We start with a helical minibinder of 94 residues, set against Pleckstrin homology domain-containing family J member 1.

Target sequence: MRYNEKELRALSRQPAEMAAELGMRGPKKGSVVKRRLVKLVVNFLFYFRTDEAEPLGALLLERCRVSQEEPSAFSISFLEDPERKYHFECCGQEQCQAWVEALRRARWGSDSLEVMSICGKASSSTGMRSRR

Starting design: DLSFLDLSPESLFLMALRALVYGNRGLRRFLYAYFKDNFSSREYRRFKRFMKALRRALREARANGGSAEAKRRFRRAARRLRRFLEELYRRRQQ

In silico complex, binder last:
Amino acid sequence: MRYNEKELRALSRQPAEMAAELGMRGPKKGSVVKRRLVKLVVNFLFYFRTDEAEPLGALLLERCRVSQEEPSAFSISFLEDPERKYHFECCGQEQCQAWVEALRRARWGSDSLEVMSICGKASSSTGMRSRR
Amino acid sequence: DLSFLDLSPESLFLMALRALVYGNRGLRRFLYAYFKDNFSSREYRRFKRFMKALRRALREARANGGSAEAKRRFRRAARRLRRFLEELYRRRQQ
């Protein structure tokens, strides 16, 4: 089970669904909030130093919880590792709500039918099956 | 840290759909490299065939006047790709 670091770095340079400079703090005790460029690409959340093109790291948004902690702050925690919690600070409530919504959709929780809706109203097929 | 990340069948399926729907070249390259590095040549060729079938079905579903039949073919192709990915992971656990 290998991971291609080169291709992931290339992916981090692709157009993002959402990107912004946010305050970010990792899970390590004693860490402080720092400014990071944060980019959402599919279900990867990349974060960068603001003056560098190479990512510091990425979060794979699987089996995670996205919580709005305060009007302009949210967190991402991982169900199988509660100590692994990342804190983010937005510039306002509207931005925070937009990020929380986008991150929750990215977990796949918005369903596999997003693509089906692009092709029309195929996304309602699940309800039709239950009516058989 | 970017050095090691296991991808689930759900993540691979989501990425495949987005790569095709949005024409994301970087995401497509990532997926194909990931498959080439982590699966056999035969499995990689099968993955490519499923992706080709899904891309063709998407093109037909998008065509001017796309029919209900074309949309059903797209859903079937997507379902077949998902099942293939799930089967691959099940086999590797044994």

In the binder's opening loop, L2 rests among target E5, L8, R9, P55 and G57. Helix 1 covers target V42, N43 and F44, helix 2 lies along target E7, L8 and L11, and helix 4 reaches target V115, M116 and C119.

All structures and outcomes here are computed rather than measured, and real binding may differ. Each candidate makes substitutions in the best design so far.

## Candidate 1

Q: How does A to L at position 61 stack up against the starting design?

A: Roughly level in predicted binding, so it is not kept. Leucine extends from helix 3 to target C119, which alanine does not reach, for no evident benefit.

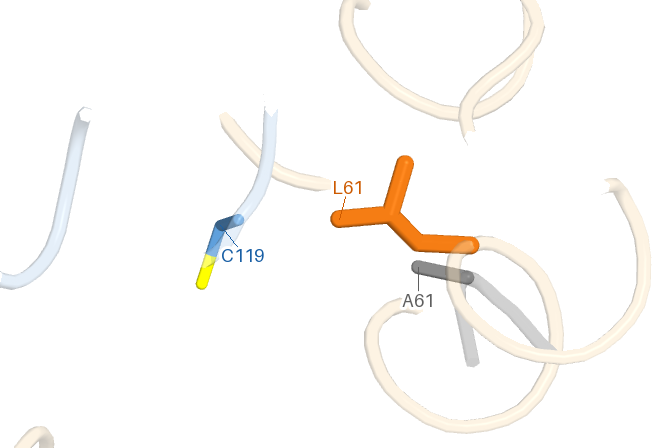
A to L at position 61 near target C119, with the old side chain gray, the new orange and the target blue. Throughout, dashed lines are the polar contacts of just the one model drawn; the discussion ignores those that don't recur across predictions.

## Candidate 2

Q: Does R to Q at position 79 hurt binding?

A: No, predicted binding is essentially unchanged. Neither side chain at this helix 4 site holds a steady target contact, and the starting design stays.

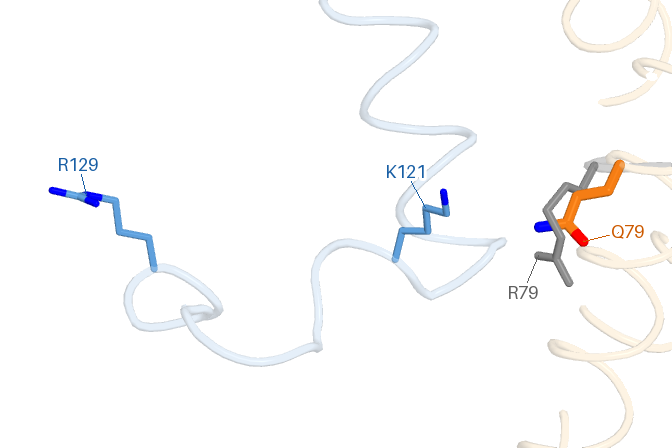
R to Q at position 79, with target K121 and R129.

## Candidate 3

Q: Do L to A at position 2 and S to Y at position 11 give a poorer binder?

A: Yes, a poorer one is predicted, and its placement is uncertain. Alanine cannot fill leucine's space, and bulky tyrosine may disrupt serine's hydrogen bonds to target N43 and E62. Either could be responsible.

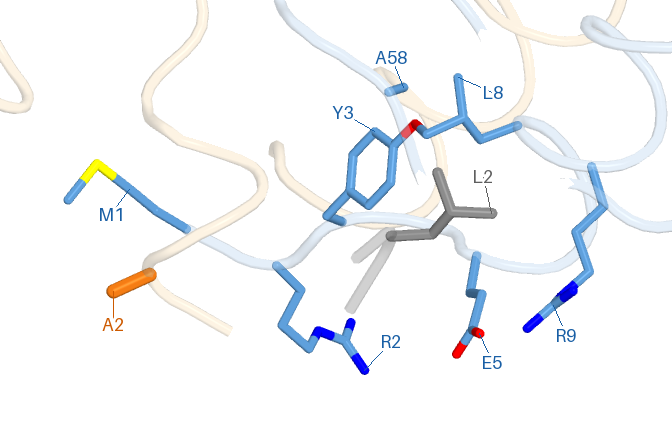
L to A at position 2, overlaid on the earlier pose, with target E5, L8 and R9.

## Candidate 4

Q: Would you expect L to T at position 2 and S to R at position 8 to destabilise the complex?

A: No, predicted stability stays about the same, and neither is kept. Threonine loses leucine's packing, while arginine trades a hydrogen bond to target E62 for packing against it, near the like charge of target R63. The binder shifts, and a new salt bridge from its R29 to target E7 may compensate.

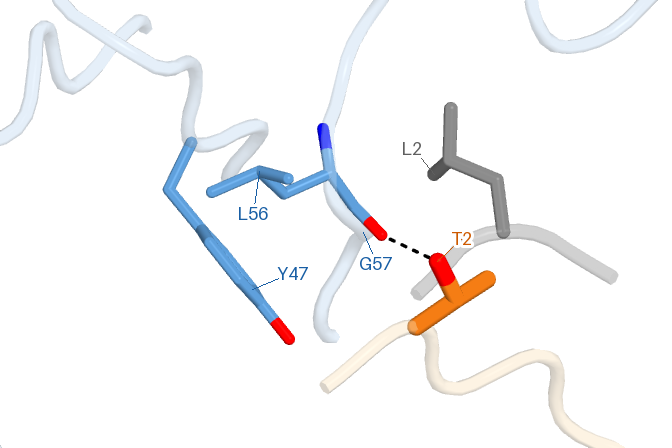
L to T at position 2, the old binder overlaid on the new pose, with target Y47, L56 and G57.

## Candidate 5

Q: Would E to F at position 10 and L to V at position 17 make the binder better?

A: Probably not; modelled binding looks unchanged. In helix 1, phenylalanine finds target W108 while the shorter valine lets go of target V115, so gain and loss may cancel.

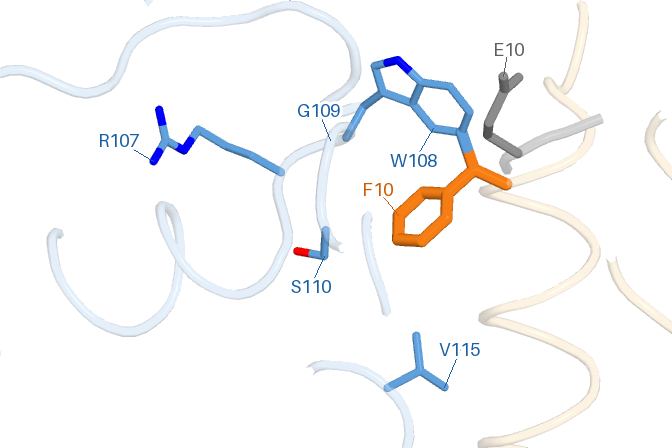
E to F at position 10, with target W108 and V115.

## Candidate 6

Q: How does E to F at position 10, with R to Y at position 62, compare with the best design so far?

A: Roughly level in predicted binding. Both sites gain contacts, phenylalanine with target G109 and S110, tyrosine with target A122. But the binder moves and its R18 loses a salt bridge to target E17, perhaps offsetting them.

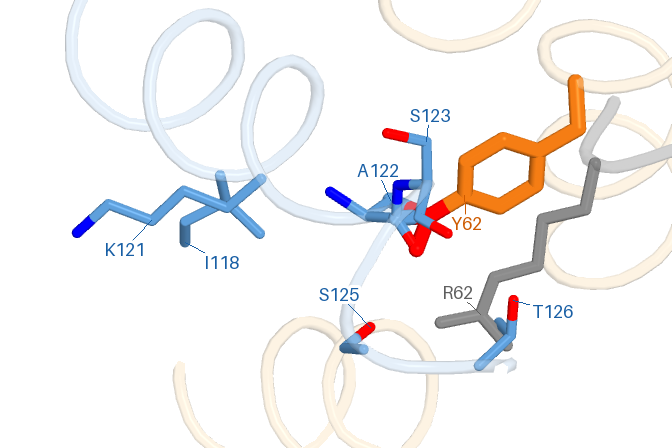
R to Y at position 62, with target K121, A122 and S123.

## Candidate 7

Q: Do L to F at position 17 and K to F at position 71 hurt binding?

A: No, computed binding is essentially unchanged, and the starting design stays. In a shifted pose, position 17 adds target E114 and I118, and position 71 adds target V115. The extra contact brings no evident advantage.

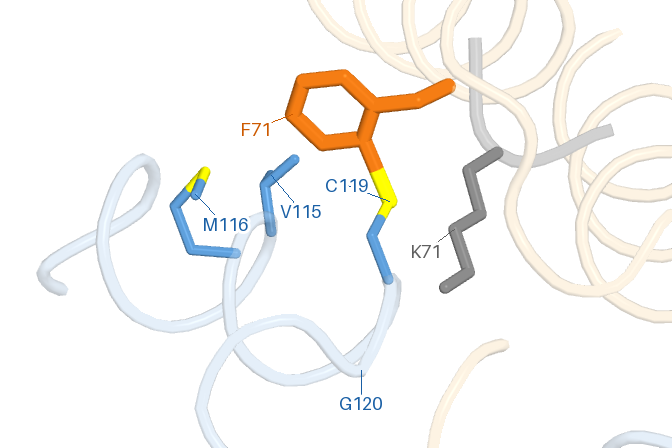
K to F at position 71, with target V115 and C119.

## Candidate 8

Q: Is the candidate with L to F at position 2 and L to N at position 14 a poorer binder?

A: No, it is predicted to be far better, and both substitutions are carried forward. Phenylalanine keeps target L8, P55 and G57, exchanges E5 and R9 for Y3 and A58, and makes a backbone hydrogen bond to Y3. A flat ring plausibly suits this largely nonpolar patch. Asparagine leaves target V42 and N43, only grazing E62 and the region around S110.

The binder also resettles, its Y22, N24 and R29 engaging target W108, Q14 and E7 respectively. Neither substitution can take sole credit.

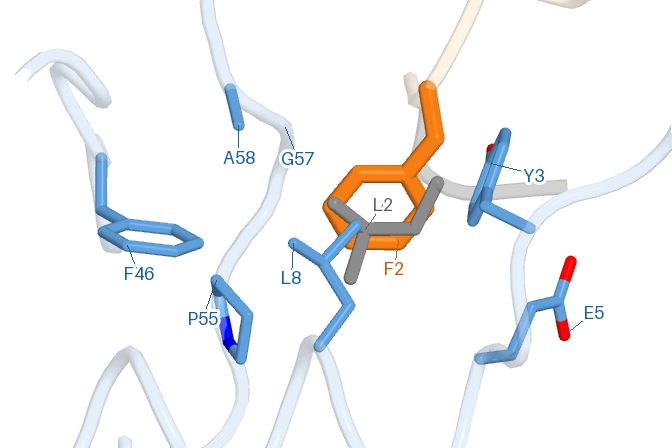
L to F at position 2, with target Y3, L8, P55 and A58.

## Candidate 9

Q: Would you expect F to Q at position 74 to destabilise the complex?

A: Yes, the complex is predicted to be less stable. Phenylalanine in helix 4 lies against target S117 and I118, whereas polar glutamine merely brushes M116, suggesting that the nonpolar packing matters.

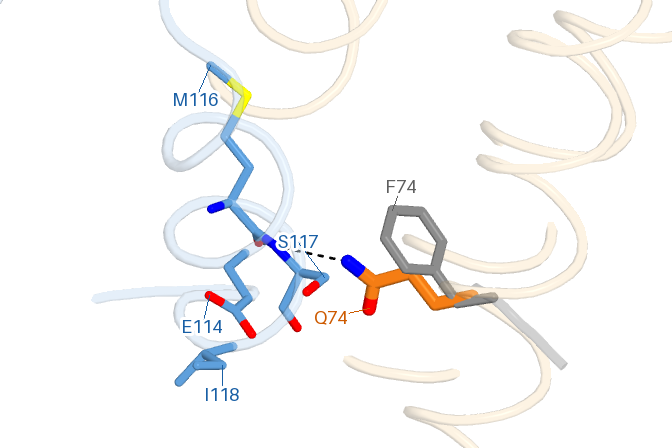
F to Q at position 74, with target M116, S117 and I118.

## Candidate 10

Q: Would Y to D at position 89 make the binder better?

A: Probably not; predicted binding looks worse. The helix 4 tyrosine rests against target M1, and aspartate loses that contact. A short, charged group is probably a poor partner for methionine.

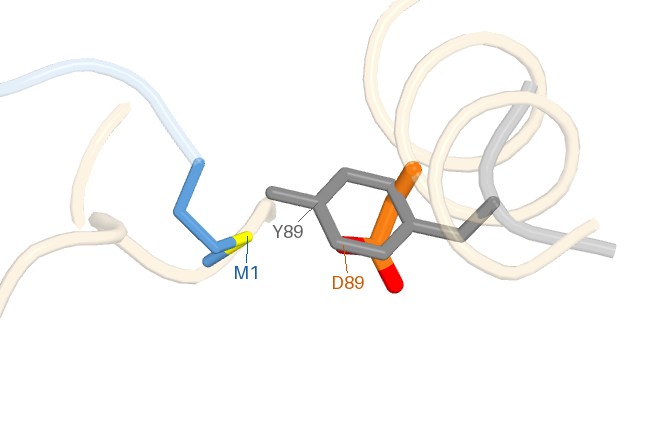
Y to D at position 89, with target M1.

## Candidate 11

Q: How does D to S at position 1, with N to I at position 38, stack up against the best design so far?

A: Far behind it in predicted binding. Position 1 loses its backbone pairing with target L56. Isoleucine meets target Y3, but its side chain cannot replace asparagine's hydrogen bond to the backbone of target R2. Either loss may matter.

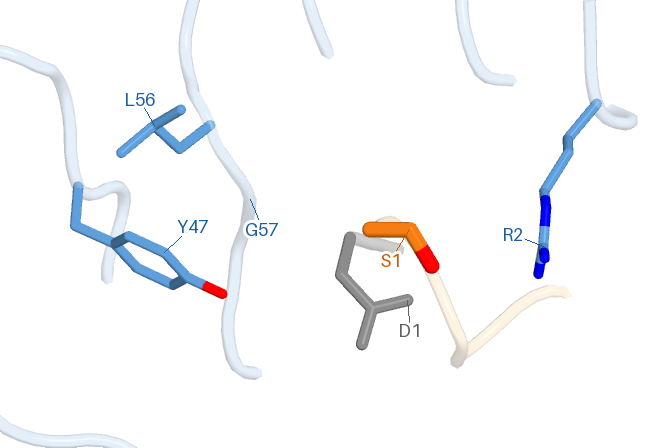
D to S at position 1, with target R2, L56 and G57.

## Candidate 12

Q: Do Y to N at position 22 and R to S at position 25 hurt binding?

A: Yes, predicted binding suffers. Asparagine gives up tyrosine's packing against target W108 and S123, while position 25 only skims target Q14 either way. The missing ring may contribute, as may a lost backbone hydrogen bond from binder G26 to target Q14.

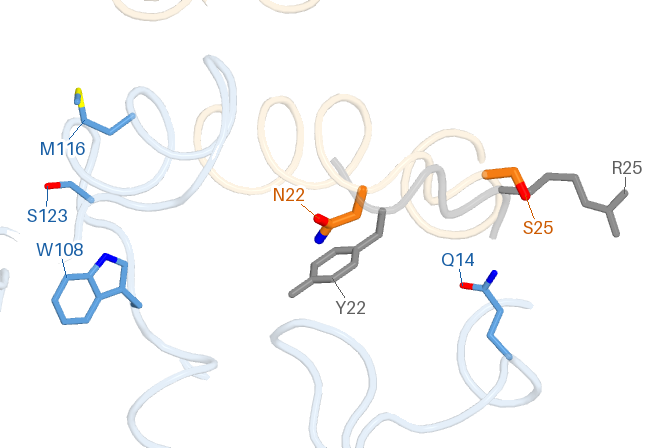
Y to N at position 22 and R to S at position 25, with target Q14, W108 and S123.

## Candidate 13

Q: Do V to N at position 21 and N to H at position 24 give a poorer binder?

A: Yes, a poorer one is predicted. Position 21 moves from target S117 to V115. Histidine touches target Q14 and V42 but lacks the hydrogen bond that binder N24 makes to Q14, a possible cause.

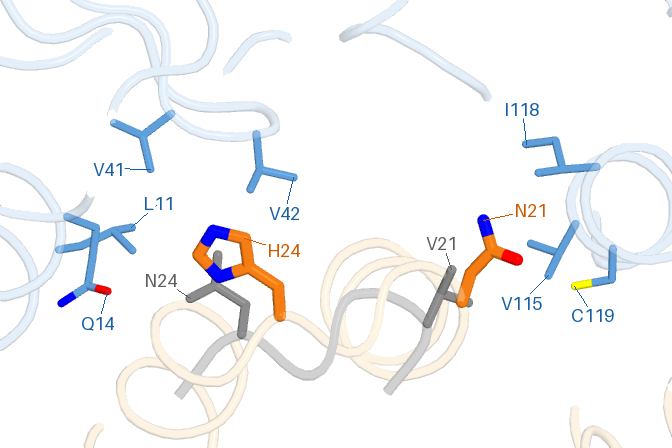
V to N at position 21 and N to H at position 24, with target Q14, V42 and V115.

## Candidate 14

Q: Would you expect F to M at position 2 and L to K at position 27 to destabilise the complex?

A: Yes, predicted stability falls sharply, and the binder cannot be placed reliably. Methionine removes the ring beside target Y3 and P55, and lysine puts a charge where leucine meets nonpolar target L11 and V42. Both are plausible causes.

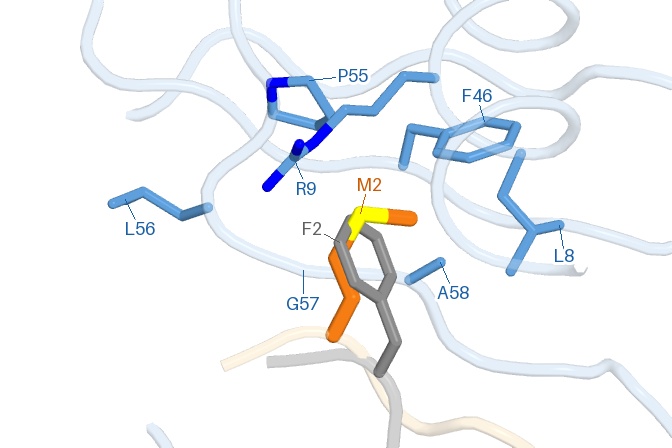
F to M at position 2, with target L8, P55 and G57.

## Candidate 15

Q: Would M to L at position 15 and D to Q at position 37 make the binder better?

A: Probably, yes; predicted binding improves, and both are kept. Leucine covers target F44 as methionine does. In helix 2, glutamine retains aspartate's hydrogen bond to target N4 and adds one to the backbone of target Y3. Its longer reach and donor amide may explain the gain, though leucine could contribute.

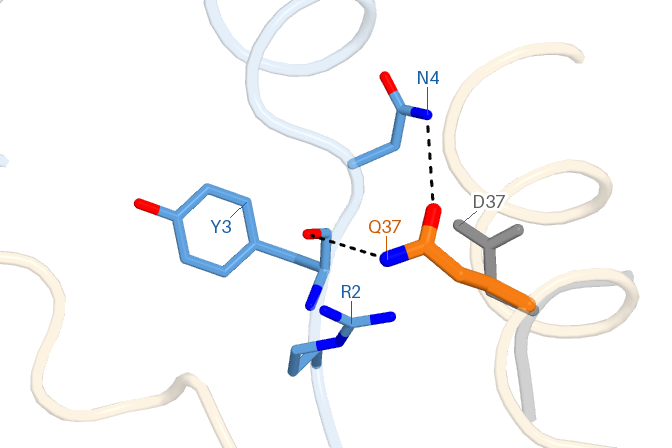
D to Q at position 37, with target R2, Y3 and N4.

## Candidate 16

Q: How does F to M at position 2, with K to A at position 71, fare against the best design so far?

A: Far behind it in modelled binding. Methionine holds target L8, P55 and G57 but loses Y3 and A58, while position 71 swaps target I118 for C119. Both candidates with methionine here fall steeply, which points to the ring, although neither isolates it.

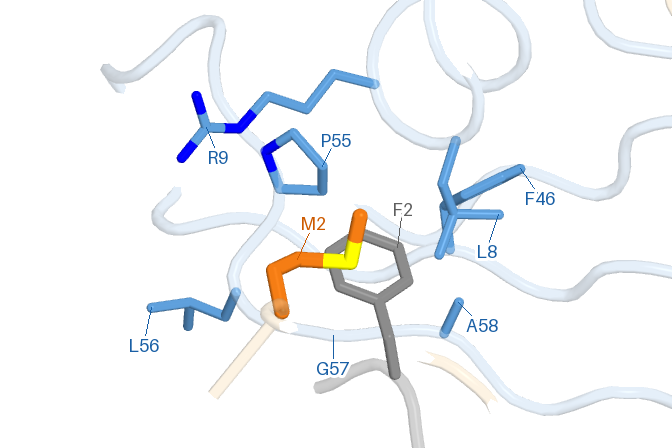
F to M at position 2, the old binder overlaid on the new pose, with target L8, P55 and A58.

## Candidate 17

Q: Do F to Y at position 13 and R to K at position 29 hurt binding?

A: Yes, predicted binding weakens. Tyrosine stays on target S110 and adds a hydrogen bond to E114, but lysine loses the salt bridge to target E7. Arginine's reach and broad charged group may matter more than charge alone.

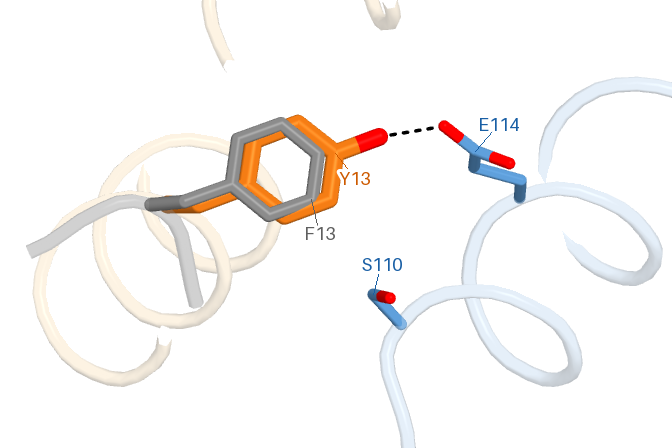
F to Y at position 13, with target S110 and E114.

## Candidate 18

Q: Does Y to S at position 34 give a poorer binder?

A: No, it is predicted to bind better, and it is kept. Tyrosine spreads over target M1, R2 and Y3. Serine still touches Y3 and hydrogen bonds to the backbone of target N4. A small polar group probably lets helix 2 fit this stretch more comfortably.

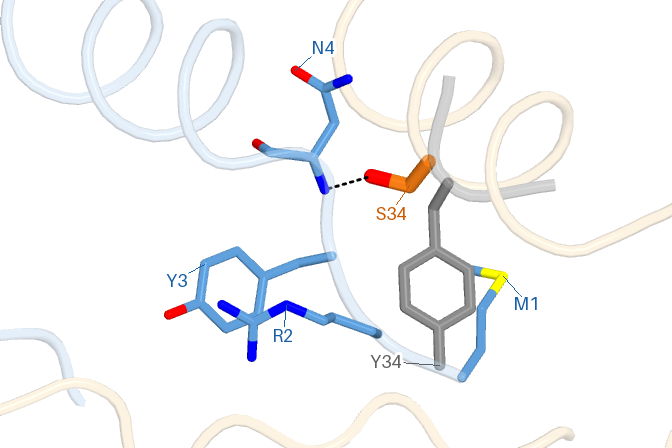
Y to S at position 34, with target M1, R2, Y3 and N4.

## What this target wants

Candidate 18 is the best overall, with far better predicted binding than the start. Its substitutions give it F2, N14, L15, S34 and Q37.

Final design: DFSFLDLSPESLFNLALRALVYGNRGLRRFLYASFKQNFSSREYRRFKRFMKALRRALREARANGGSAEAKRRFRRAARRLRRFLEELYRRRQQ

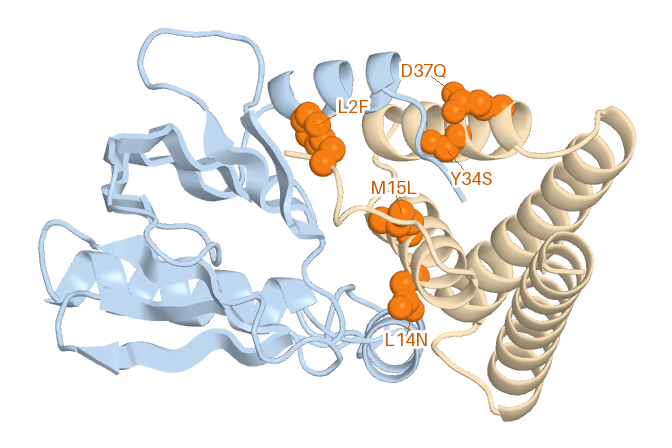
The final complex, target pale blue and binder pale orange, with side chains that differ from the start as orange spheres.

The predictions favor a close fit around the target's first residues: an aromatic ring at binder position 2 against target Y3, L8 and P55, a small hydrogen-bonding side chain at 34, and amides at 37 and 38 that reach the target backbone.

They also favor arginine at binder position 29 for target E7, asparagine at 24 for target Q14, and nonpolar or aromatic side chains at 15, 27, 74 and 89 for target F44, L11, I118 and M1 respectively. Of these preferences, only those at 34, 74 and 89 rest on single substitutions.

Extra bulk facing the target's C-terminal region earns no predicted gain. The changes to avoid are those that put polar or charged groups at the nonpolar contacts, or give up hydrogen bonds to the target backbone.